# Antibody variants against a bacterial type II toxin-antitoxin system RelE/ParE family toxin

Target sequence: MPFEIILAPEANADLRGIRAFHRAEILGAIDSHLQYAPTNLSRSRIKRLRLIDSPAYRLRVGDYRVYYDVNDDAQTVNILRVIHKGDSARYLGEAGGDA

Starting antibody Fv, numbered sequentially along each chain: VH: EVQLVESGGGLIQPGGSLRLSCAASGLTFSKSGMSWVRQAPGKGLEWVSVIEPKGKTGYADSVKGRFTISRDNSKNTLYLQMNSLRAEDTAVYYCARTLGLFDSWGQGTLVTVSS VL: DIQMTQSPSSLSASVGDRVTITCQASQDINGWLNWYQQKPGKAPKLLIYDDTTLATGVPSRFSGSGSGTDFTFTISSLQPEDIATYYCQQSDSYPFTFGQGTRLEIK

Co-folded model of the target and the binder:
Amino acid sequence: MPFEIILAPEANADLRGIRAFHRAEILGAIDSHLQYAPTNLSRSRIKRLRLIDSPAYRLRVGDYRVYYDVNDDAQTVNILRVIHKGDSARYLGEAGGDA
Amino acid sequence: EVQLVESGGGLIQPGGSLRLSCAASGLTFSKSGMSWVRQAPGKGLEWVSVIEPKGKTGYADSVKGRFTISRDNSKNTLYLQMNSLRAEDTAVYYCARTLGLFDSWGQGTLVTVSS
Amino acid sequence: DIQMTQSPSSLSASVGDRVTITCQASQDINGWLNWYQQKPGKAPKLLIYDDTTLATGVPSRFSGSGSGTDFTFTISSLQPEDIATYYCQQSDSYPFTFGQGTRLEIK
Repeated sequence: MPFEIILAPEANADLRGIRAFHRAEILGAIDSHLQYAPTNLSRSRIKRLRLIDSPAYRLRVGDYRVYYDVNDDAQTVNILRVIHKGDSARYLGEAGGDA
Repeated sequence: EVQLVESGGGLIQPGGSLRLSCAASGLTFSKSGMSWVRQAPGKGLEWVSVIEPKGKTGYADSVKGRFTISRDNSKNTLYLQMNSLRAEDTAVYYCARTLGLFDSWGQGTLVTVSS
Repeated sequence: DIQMTQSPSSLSASVGDRVTITCQASQDINGWLNWYQQKPGKAPKLLIYDDTTLATGVPSRFSGSGSGTDFTFTISSLQPEDIATYYCQQSDSYPFTFGQGTRLEIK
């Protein structure tokens, strides 16, 4: 019962700005970790973000963070953004309502 | 920029009640988790309570049943209702925006519980 | 509840020294560890989140590392303006908990 992985336009744009080696690593991790168990919280890989409405989850891939929501009814994973770790606080601030 | 301003602190007798307020600006308030964090004079930081954007709440064991966190998104205001106050509740109370980390803090309001 | 234990409780060091503060969690916190600086009379300031990531505008002399339950905060070359109390904090699960703090002074 694999989930369908859907990349938002913003996430596609993020990936296009990332070097090909890192982009391939990120896409591989999305496929391997999010197709079957996108809500299985791992110790250092997947975290649930309870303190913002969306995104609800984060996947760590090296120095990158993949932010996504999961729709269990539709069996989809919606990849919203792919953010370098140094920009994560700014992105999370925006998701939490920063102007 | 996010700004948080606490108010409502003061001197109260043991067993009394007090309501703290935190006015927020510079953000879409309803999208953020918010916490109260306190610091007794000369002591360390203690997390008191959180309210998530969707309304779920959490409390430190030391305040459960006595304190109630709430928010009014139409007023961009966070509240802490403190009942059955004790001397050990004496502290500076900070309001903090919470995204899994406390990235914005108010300047604090002092609550003193003394007879 | 997850207890956070900092060491040392206080320390004194000279300008230019390497300073190390440790933080131990009572259970694995999955790298959800933050570090704060608090100067007297001021609110705390976030320095490091997610164990190793510097907050915006924080000087590169500050760093964090660790794994599992054991975390380290380092100032590579102590500056006079670094006089403060430092706190670790876990954000893995409620209740969120802080270490008891480490007061840092300049000799």

All structures and changes in binding described here were predicted by computation, not measured.

## Heavy-chain glutamate 52 to aspartate, threonine 98 to isoleucine and aspartate 103 to glycine; light-chain serine 91 to isoleucine

In the starting design, the first baseline, heavy-chain Thr98 rested against target Leu51, and Glu52 grazed target Arg50 and Leu51. The other two positions made no lasting contact. Predicted affinity was much lower for this variant, and no reliable pose emerged to show why.

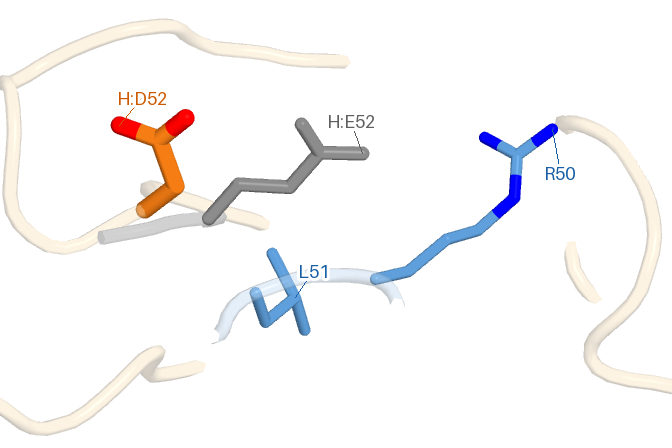
Heavy-chain glutamate 52 to aspartate, with the old side chain gray, the new one orange, and target Arg50 and Leu51 blue. Only one of the repeated predictions is pictured each time, with dashes for its possible hydrogen bonds; a bond that most other predictions lack is treated as absent in the text.

## Heavy-chain lysine 31 to asparagine, arginine 97 to glutamine and leucine 99 to phenylalanine; light-chain asparagine 30 to glutamate

Heavy-chain Lys31 lay against target Gly96 and Gly97, Arg97 bonded to target Gly96 and Asp98, and Leu99 touched target Leu92. Light-chain Asn30 met target Arg43. The changes were predicted to weaken binding greatly. The pose was uncertain, but losing the salt bridge to target Asp98 may have contributed.

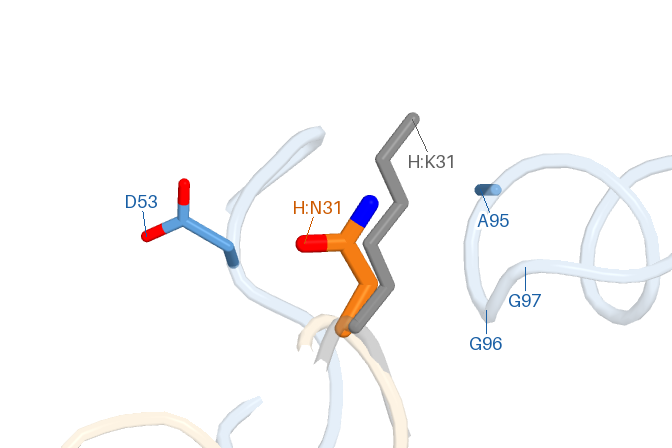
Heavy-chain lysine 31 to asparagine, overlaid on the baseline pose near target Gly96 and Gly97.

## Heavy-chain proline 53 to valine; light-chain tyrosine 49 to tryptophan

Heavy-chain Pro53 contacted target Leu51 and Ile52, while light-chain Tyr49, a framework residue, hydrogen-bonded to the backbone of target Lys85 and Ala89. The variant was inferior by the score. Valine retained only target Ile52, and tryptophan lay along the target helix at Ser88, Ala89 and Leu92 without those hydrogen bonds. Heavy-chain Leu99 also lost target Leu92, so the new packing may not have repaid the losses.

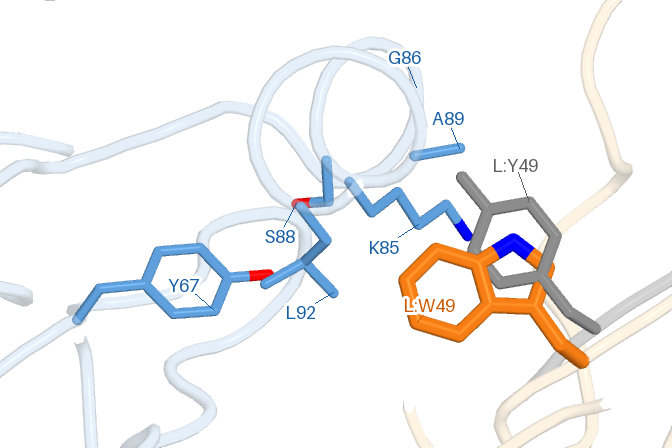
Light-chain tyrosine 49 to tryptophan beside target Lys85, Ser88, Ala89 and Leu92.

## Heavy-chain glutamate 52 to glutamine; light-chain threonine 53 to aspartate

Heavy-chain Glu52 only brushed target Arg50 and Leu51, as light-chain Thr53 did target Lys85 and Gly86. The pair was expected to reduce affinity sharply. The complex could not be modelled reliably, and such faint original contacts did not explain the drop.

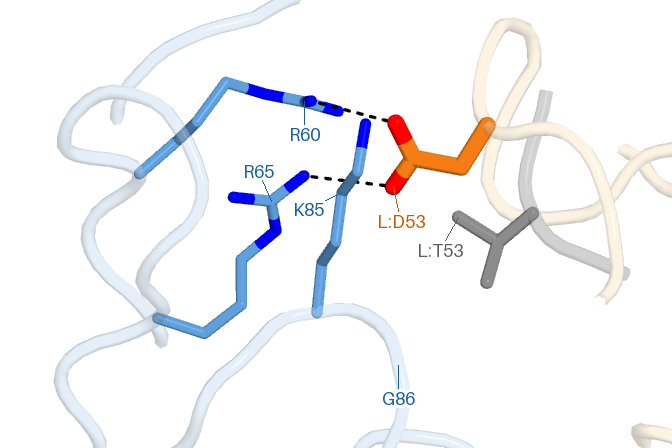
Light-chain threonine 53 to aspartate near target Arg60, Arg65, Lys85 and Gly86.

## Light-chain aspartate 50 to asparagine and tyrosine 94 to tryptophan

Light-chain Asp50 formed a salt bridge with target Arg58, and Tyr94 skimmed target Leu51. These changes were predicted to destabilize the complex severely. No dependable pose resulted, though removing a negative charge beside a basic patch was a plausible cost.

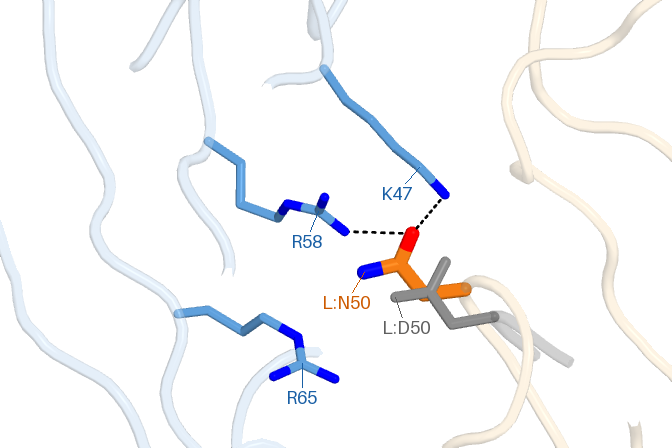
Light-chain aspartate 50 to asparagine facing target Lys47, Arg58 and Arg65.

## Heavy-chain threonine 98 to phenylalanine; light-chain tyrosine 94 to phenylalanine

Both original residues met target Leu51, the threonine closely and the tyrosine marginally. Predicted affinity was far lower. The geometry was unresolved, so crowding by a ring at heavy-chain position 98 remained only a possibility.

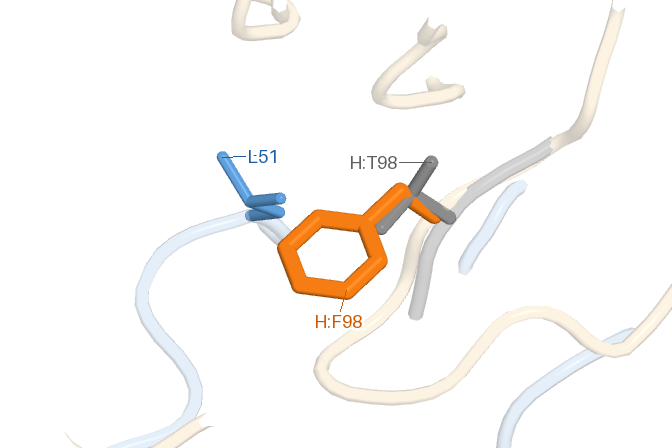
Heavy-chain threonine 98 to phenylalanine next to target Leu51.

## Heavy-chain glycine 33 to tryptophan; light-chain tryptophan 32 to glutamate

Heavy-chain Gly33 shared a backbone hydrogen bond with target Leu51, and light-chain Trp32 leaned on target Lys47 and Arg58. By the score, the variant was greatly inferior. It had no trustworthy pose. Added bulk may have blocked the close backbone approach, and glutamate, despite its complementary charge, lacked tryptophan's broad surface.

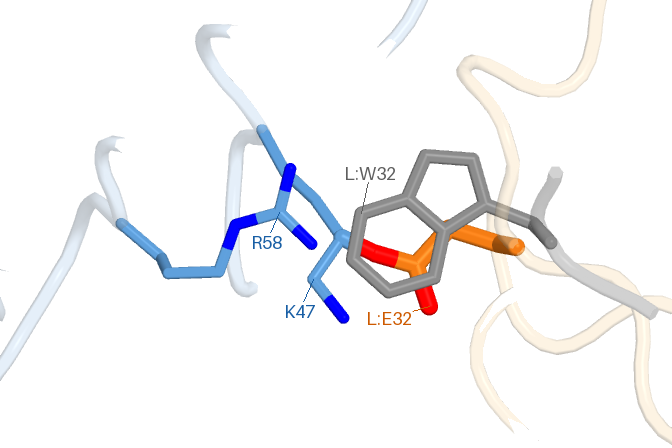
Light-chain tryptophan 32 to glutamate beside target Lys47 and Arg58.

## Heavy-chain arginine 97 to threonine and threonine 98 to tyrosine; light-chain aspartate 28 to tryptophan and tyrosine 94 to leucine

Salt bridges joined heavy-chain Arg97 to target Asp98 and light-chain Asp28 to target Arg43. The other two positions bordered target Leu51. Binding was predicted to weaken greatly. Without a settled pose, the removed charges could not be weighed against the added bulk.

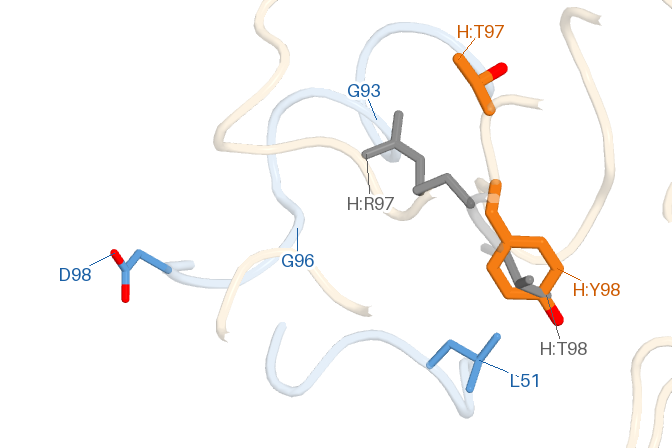
Heavy-chain threonine 98 to tyrosine and arginine 97 to threonine near target Leu51, Gly96 and Asp98.

## Heavy-chain proline 53 to valine, glycine 100 to valine and leucine 101 to phenylalanine; light-chain tyrosine 49 to tryptophan

The earlier proline and tyrosine changes returned with two in CDR-H3, where heavy-chain Gly100 grazed target Leu51 and Leu101 had no consistent partner. The combination was expected to enhance affinity and became the baseline.

Light-chain Trp49 again covered target Ser88, Ala89 and Leu92, now with heavy-chain Phe101 also against Ala89. Heavy-chain Val100 just reached target Leu49 and Leu92, and Val53 met target Ile52 and Asp53. Since the earlier pair alone was inferior, the CDR-H3 changes together made the difference, probably by extending hydrophobic packing against the helix.

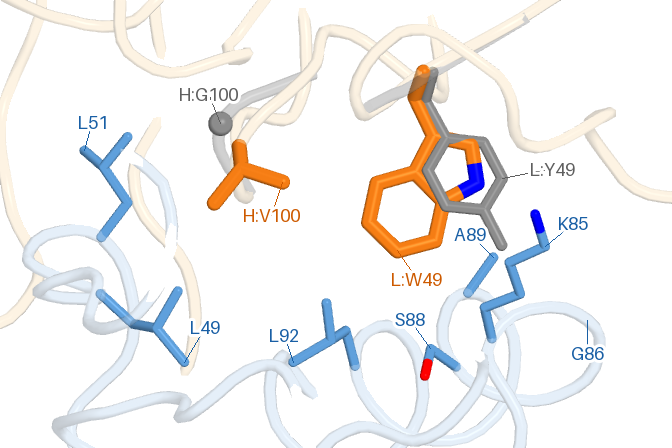
Light-chain tyrosine 49 to tryptophan and heavy-chain glycine 100 to valine among target Leu49, Leu51, Ser88, Ala89 and Leu92.

## Light-chain aspartate 28 to tyrosine and leucine 33 to phenylalanine

In the new baseline, neither CDR-L1 residue held a steady contact with the target. Predicted affinity was much higher, and both changes were carried forward.

Light-chain Tyr28 lay against target Arg43 and hydrogen-bonded to it, a pairing that suits a flat ring bearing a hydroxyl. Light-chain Gly31 and Trp32 gained hydrogen bonds to target Lys47 and the Arg48 backbone, respectively. Heavy-chain Val100 settled onto target Leu49, although Phe101 slipped off target Ala89. Light-chain Phe33 had no stable target contact but may have helped shape the loop.

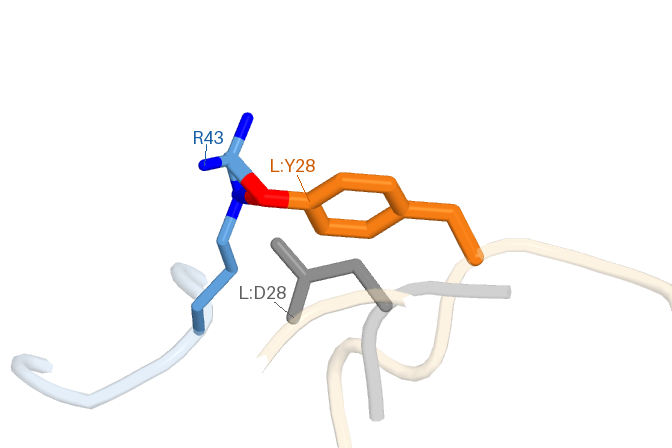
Light-chain aspartate 28 to tyrosine beside target Arg43.

## Heavy-chain threonine 98 to isoleucine; light-chain isoleucine 29 to tyrosine

Heavy-chain Thr98 still rested on target Leu51, and light-chain Ile29 brushed target Arg43. The changes were predicted to stabilize the complex, and this variant became the baseline.

Both replacements kept those contacts, while light-chain Asn30 gained packing and a hydrogen bond at target Leu41. Heavy-chain Asp103 came close to the like-charged target Asp98. Isoleucine plausibly suited the target leucine better than polar threonine did, but it was also in the first, far inferior variant and was never tested alone.

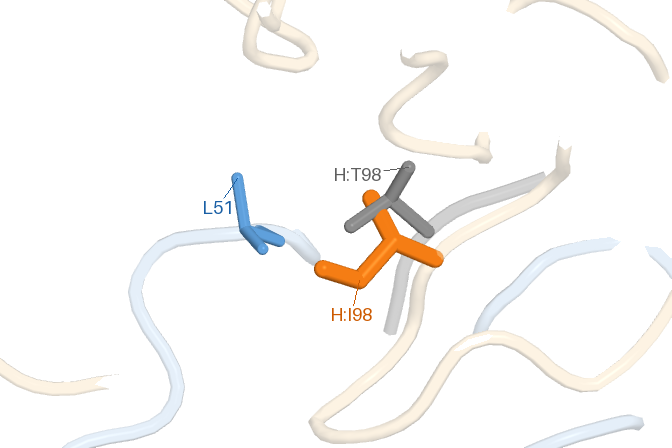
Heavy-chain threonine 98 to isoleucine against target Leu51.

## Heavy-chain valine 100 to phenylalanine; light-chain tryptophan 32 to tyrosine

Heavy-chain Val100 touched target Leu49. Light-chain Trp32 spanned target Lys47, Arg48, Leu49 and Arg58, hydrogen-bonding to the Arg48 backbone. The variant was far inferior by the score. Tyrosine kept only target Lys47 and Leu49. Phenylalanine reached more hydrophobic residues, but heavy-chain Gly33 lost its hydrogen bond to target Leu51 and light-chain Phe96 lost its packing there, suggesting that the ring displaced useful neighbours.

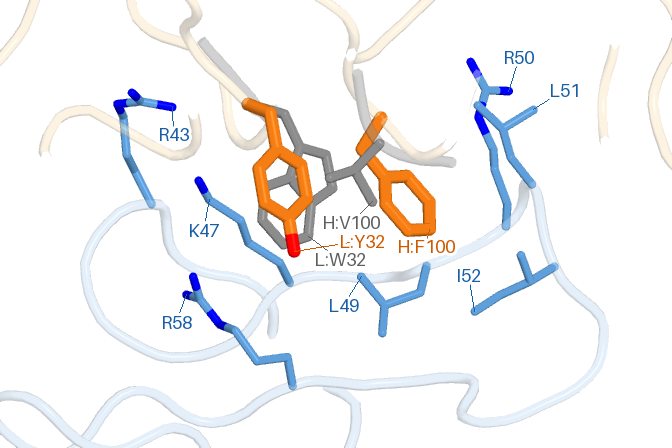
Light-chain tryptophan 32 to tyrosine and heavy-chain valine 100 to phenylalanine near target Lys47, Leu49, Leu51, Ile52 and Arg58.

## Light-chain tyrosine 28 to aspartate, tyrosine 29 to isoleucine, aspartate 51 to glutamate and tyrosine 94 to leucine

Target Arg43 was packed against light-chain Tyr28, grazed by Tyr29 and salt-bridged to Asp51. Light-chain Tyr94 skimmed target Arg50 and Leu51. The changes were expected to reduce affinity greatly. The longer glutamate paired with target Arg60 instead, and the other replacements found no lasting partner. Dismantling the cluster around target Arg43 was the likely cost.

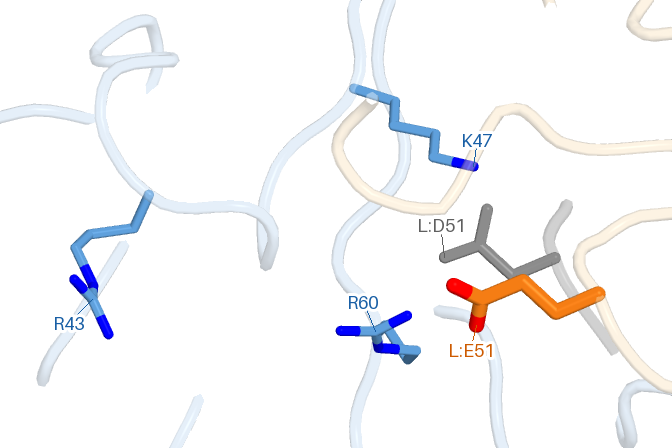
Light-chain aspartate 51 to glutamate among target Arg43, Lys47 and Arg60.

## Light-chain tyrosine 29 to glutamate and aspartate 50 to tyrosine

Light-chain Tyr29 lightly touched target Arg43, while Asp50 now formed salt bridges with target Lys47, Arg58, Arg60 and Arg65. Predicted affinity was much lower. Light-chain Tyr50 hydrogen-bonded to target Arg58 and Arg65, and Glu29 made no steady contact. A neutral ring probably could not replace the charge in this basic patch, even with light-chain Asp92 picking up target Lys47.

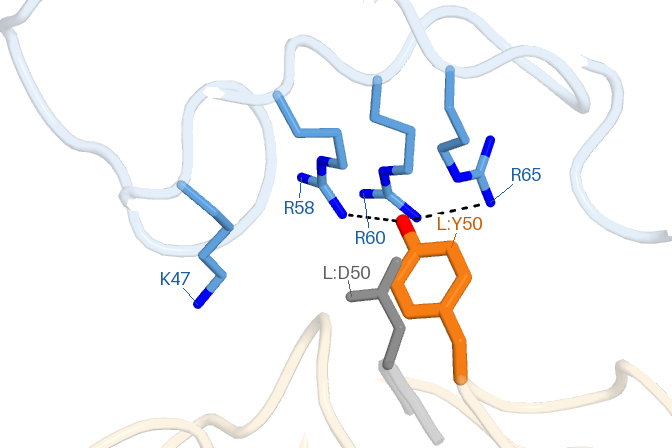
Light-chain aspartate 50 to tyrosine facing target Lys47, Arg58, Arg60 and Arg65.

## Light-chain tyrosine 28 to aspartate, tryptophan 32 to tyrosine, tryptophan 49 to tyrosine and tyrosine 94 to proline

Light-chain Tyr28 covered target Arg43, Trp32 the target surface around Lys47 and Arg58, and Trp49 the target helix; Tyr94 was peripheral. The set was predicted to destabilize the complex greatly. Light-chain Tyr49 regained its hydrogen bonds but left target Leu92, Asp28 scarcely reached target Arg43, and Tyr32 again missed target Arg48 and Arg58. The reduced aromatic coverage probably outweighed the gains.

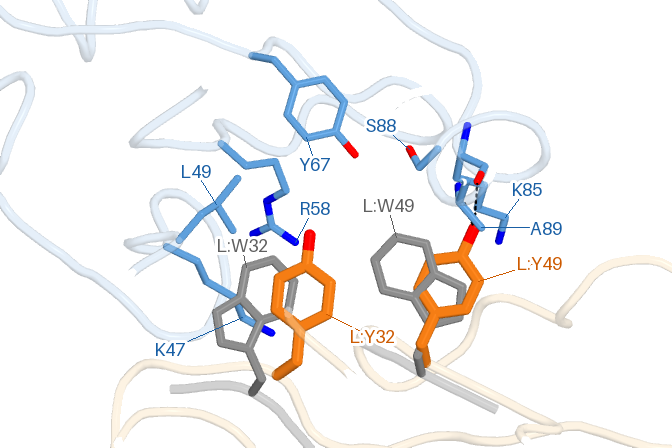
Light-chain tryptophan 32 to tyrosine and tryptophan 49 to tyrosine near target Lys47, Leu49, Arg58, Lys85 and Ala89.

## Heavy-chain leucine 27 to serine and arginine 97 to tyrosine; light-chain asparagine 30 to tyrosine and tryptophan 32 to glutamine

Heavy-chain Leu27 brushed target Gly96 and Gly97, and Arg97 held target Gly96 and Asp98. Light-chain Asn30 and Trp32 bonded to the target backbone at Leu41 and Arg48, respectively. Binding was predicted to weaken severely. No credible pose was found, perhaps because anchors on both chains were removed together.

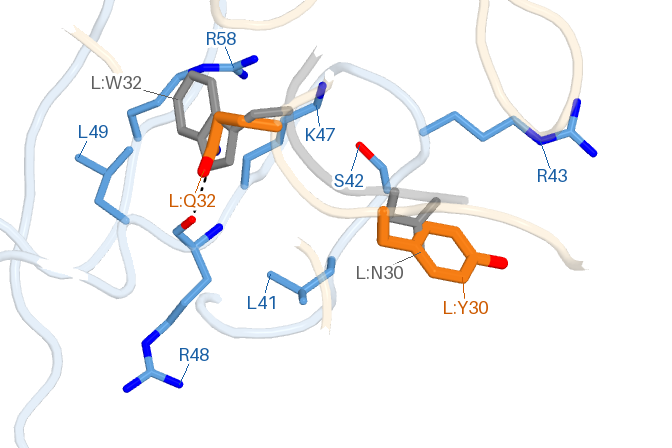
Light-chain asparagine 30 to tyrosine and tryptophan 32 to glutamine near target Leu41, Ser42, Lys47, Arg48 and Arg58.

## The resulting design and what the predictions favor

The best design carried heavy-chain Val53, Ile98, Val100 and Phe101 with light-chain Tyr28, Tyr29, Phe33 and Trp49. Its interface was confidently modelled, and its predicted affinity was far higher than the starting design's.

Final sequence: VH: EVQLVESGGGLIQPGGSLRLSCAASGLTFSKSGMSWVRQAPGKGLEWVSVIEVKGKTGYADSVKGRFTISRDNSKNTLYLQMNSLRAEDTAVYYCARILVFFDSWGQGTLVTVSS VL: DIQMTQSPSSLSASVGDRVTITCQASQYYNGWFNWYQQKPGKAPKLLIWDDTTLATGVPSRFSGSGSGTDFTFTISSLQPEDIATYYCQQSDSYPFTFGQGTRLEIK

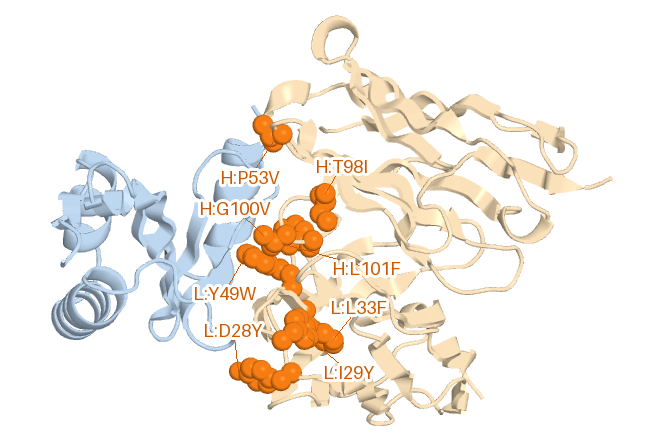
The final complex, with the target pale blue, the antibody pale orange and the changed side chains as orange spheres.

On the target's basic surface, the predictions favored acids combined with aromatic rings: light-chain Asp50 facing target Lys47, Arg58, Arg60 and Arg65, light-chain Trp32 alongside, and light-chain Tyr28 and Asp51 around target Arg43. At target Leu49 and Leu51 they favored medium-sized aliphatic residues, heavy-chain Val100 and Ile98, with heavy-chain Gly33 allowing backbone pairing. The target helix suited light-chain Trp49 when heavy-chain Val100 and Phe101 accompanied it, and heavy-chain Arg97 supplied a positive partner for target Asp98.

The predictions disfavored variants with aromatic rings at heavy-chain positions 33, 98 or 100, a smaller residue at light-chain 32, or no charge at light-chain 50 or heavy-chain 97. Because every variant combined changes, these preferences for single positions remain inferences.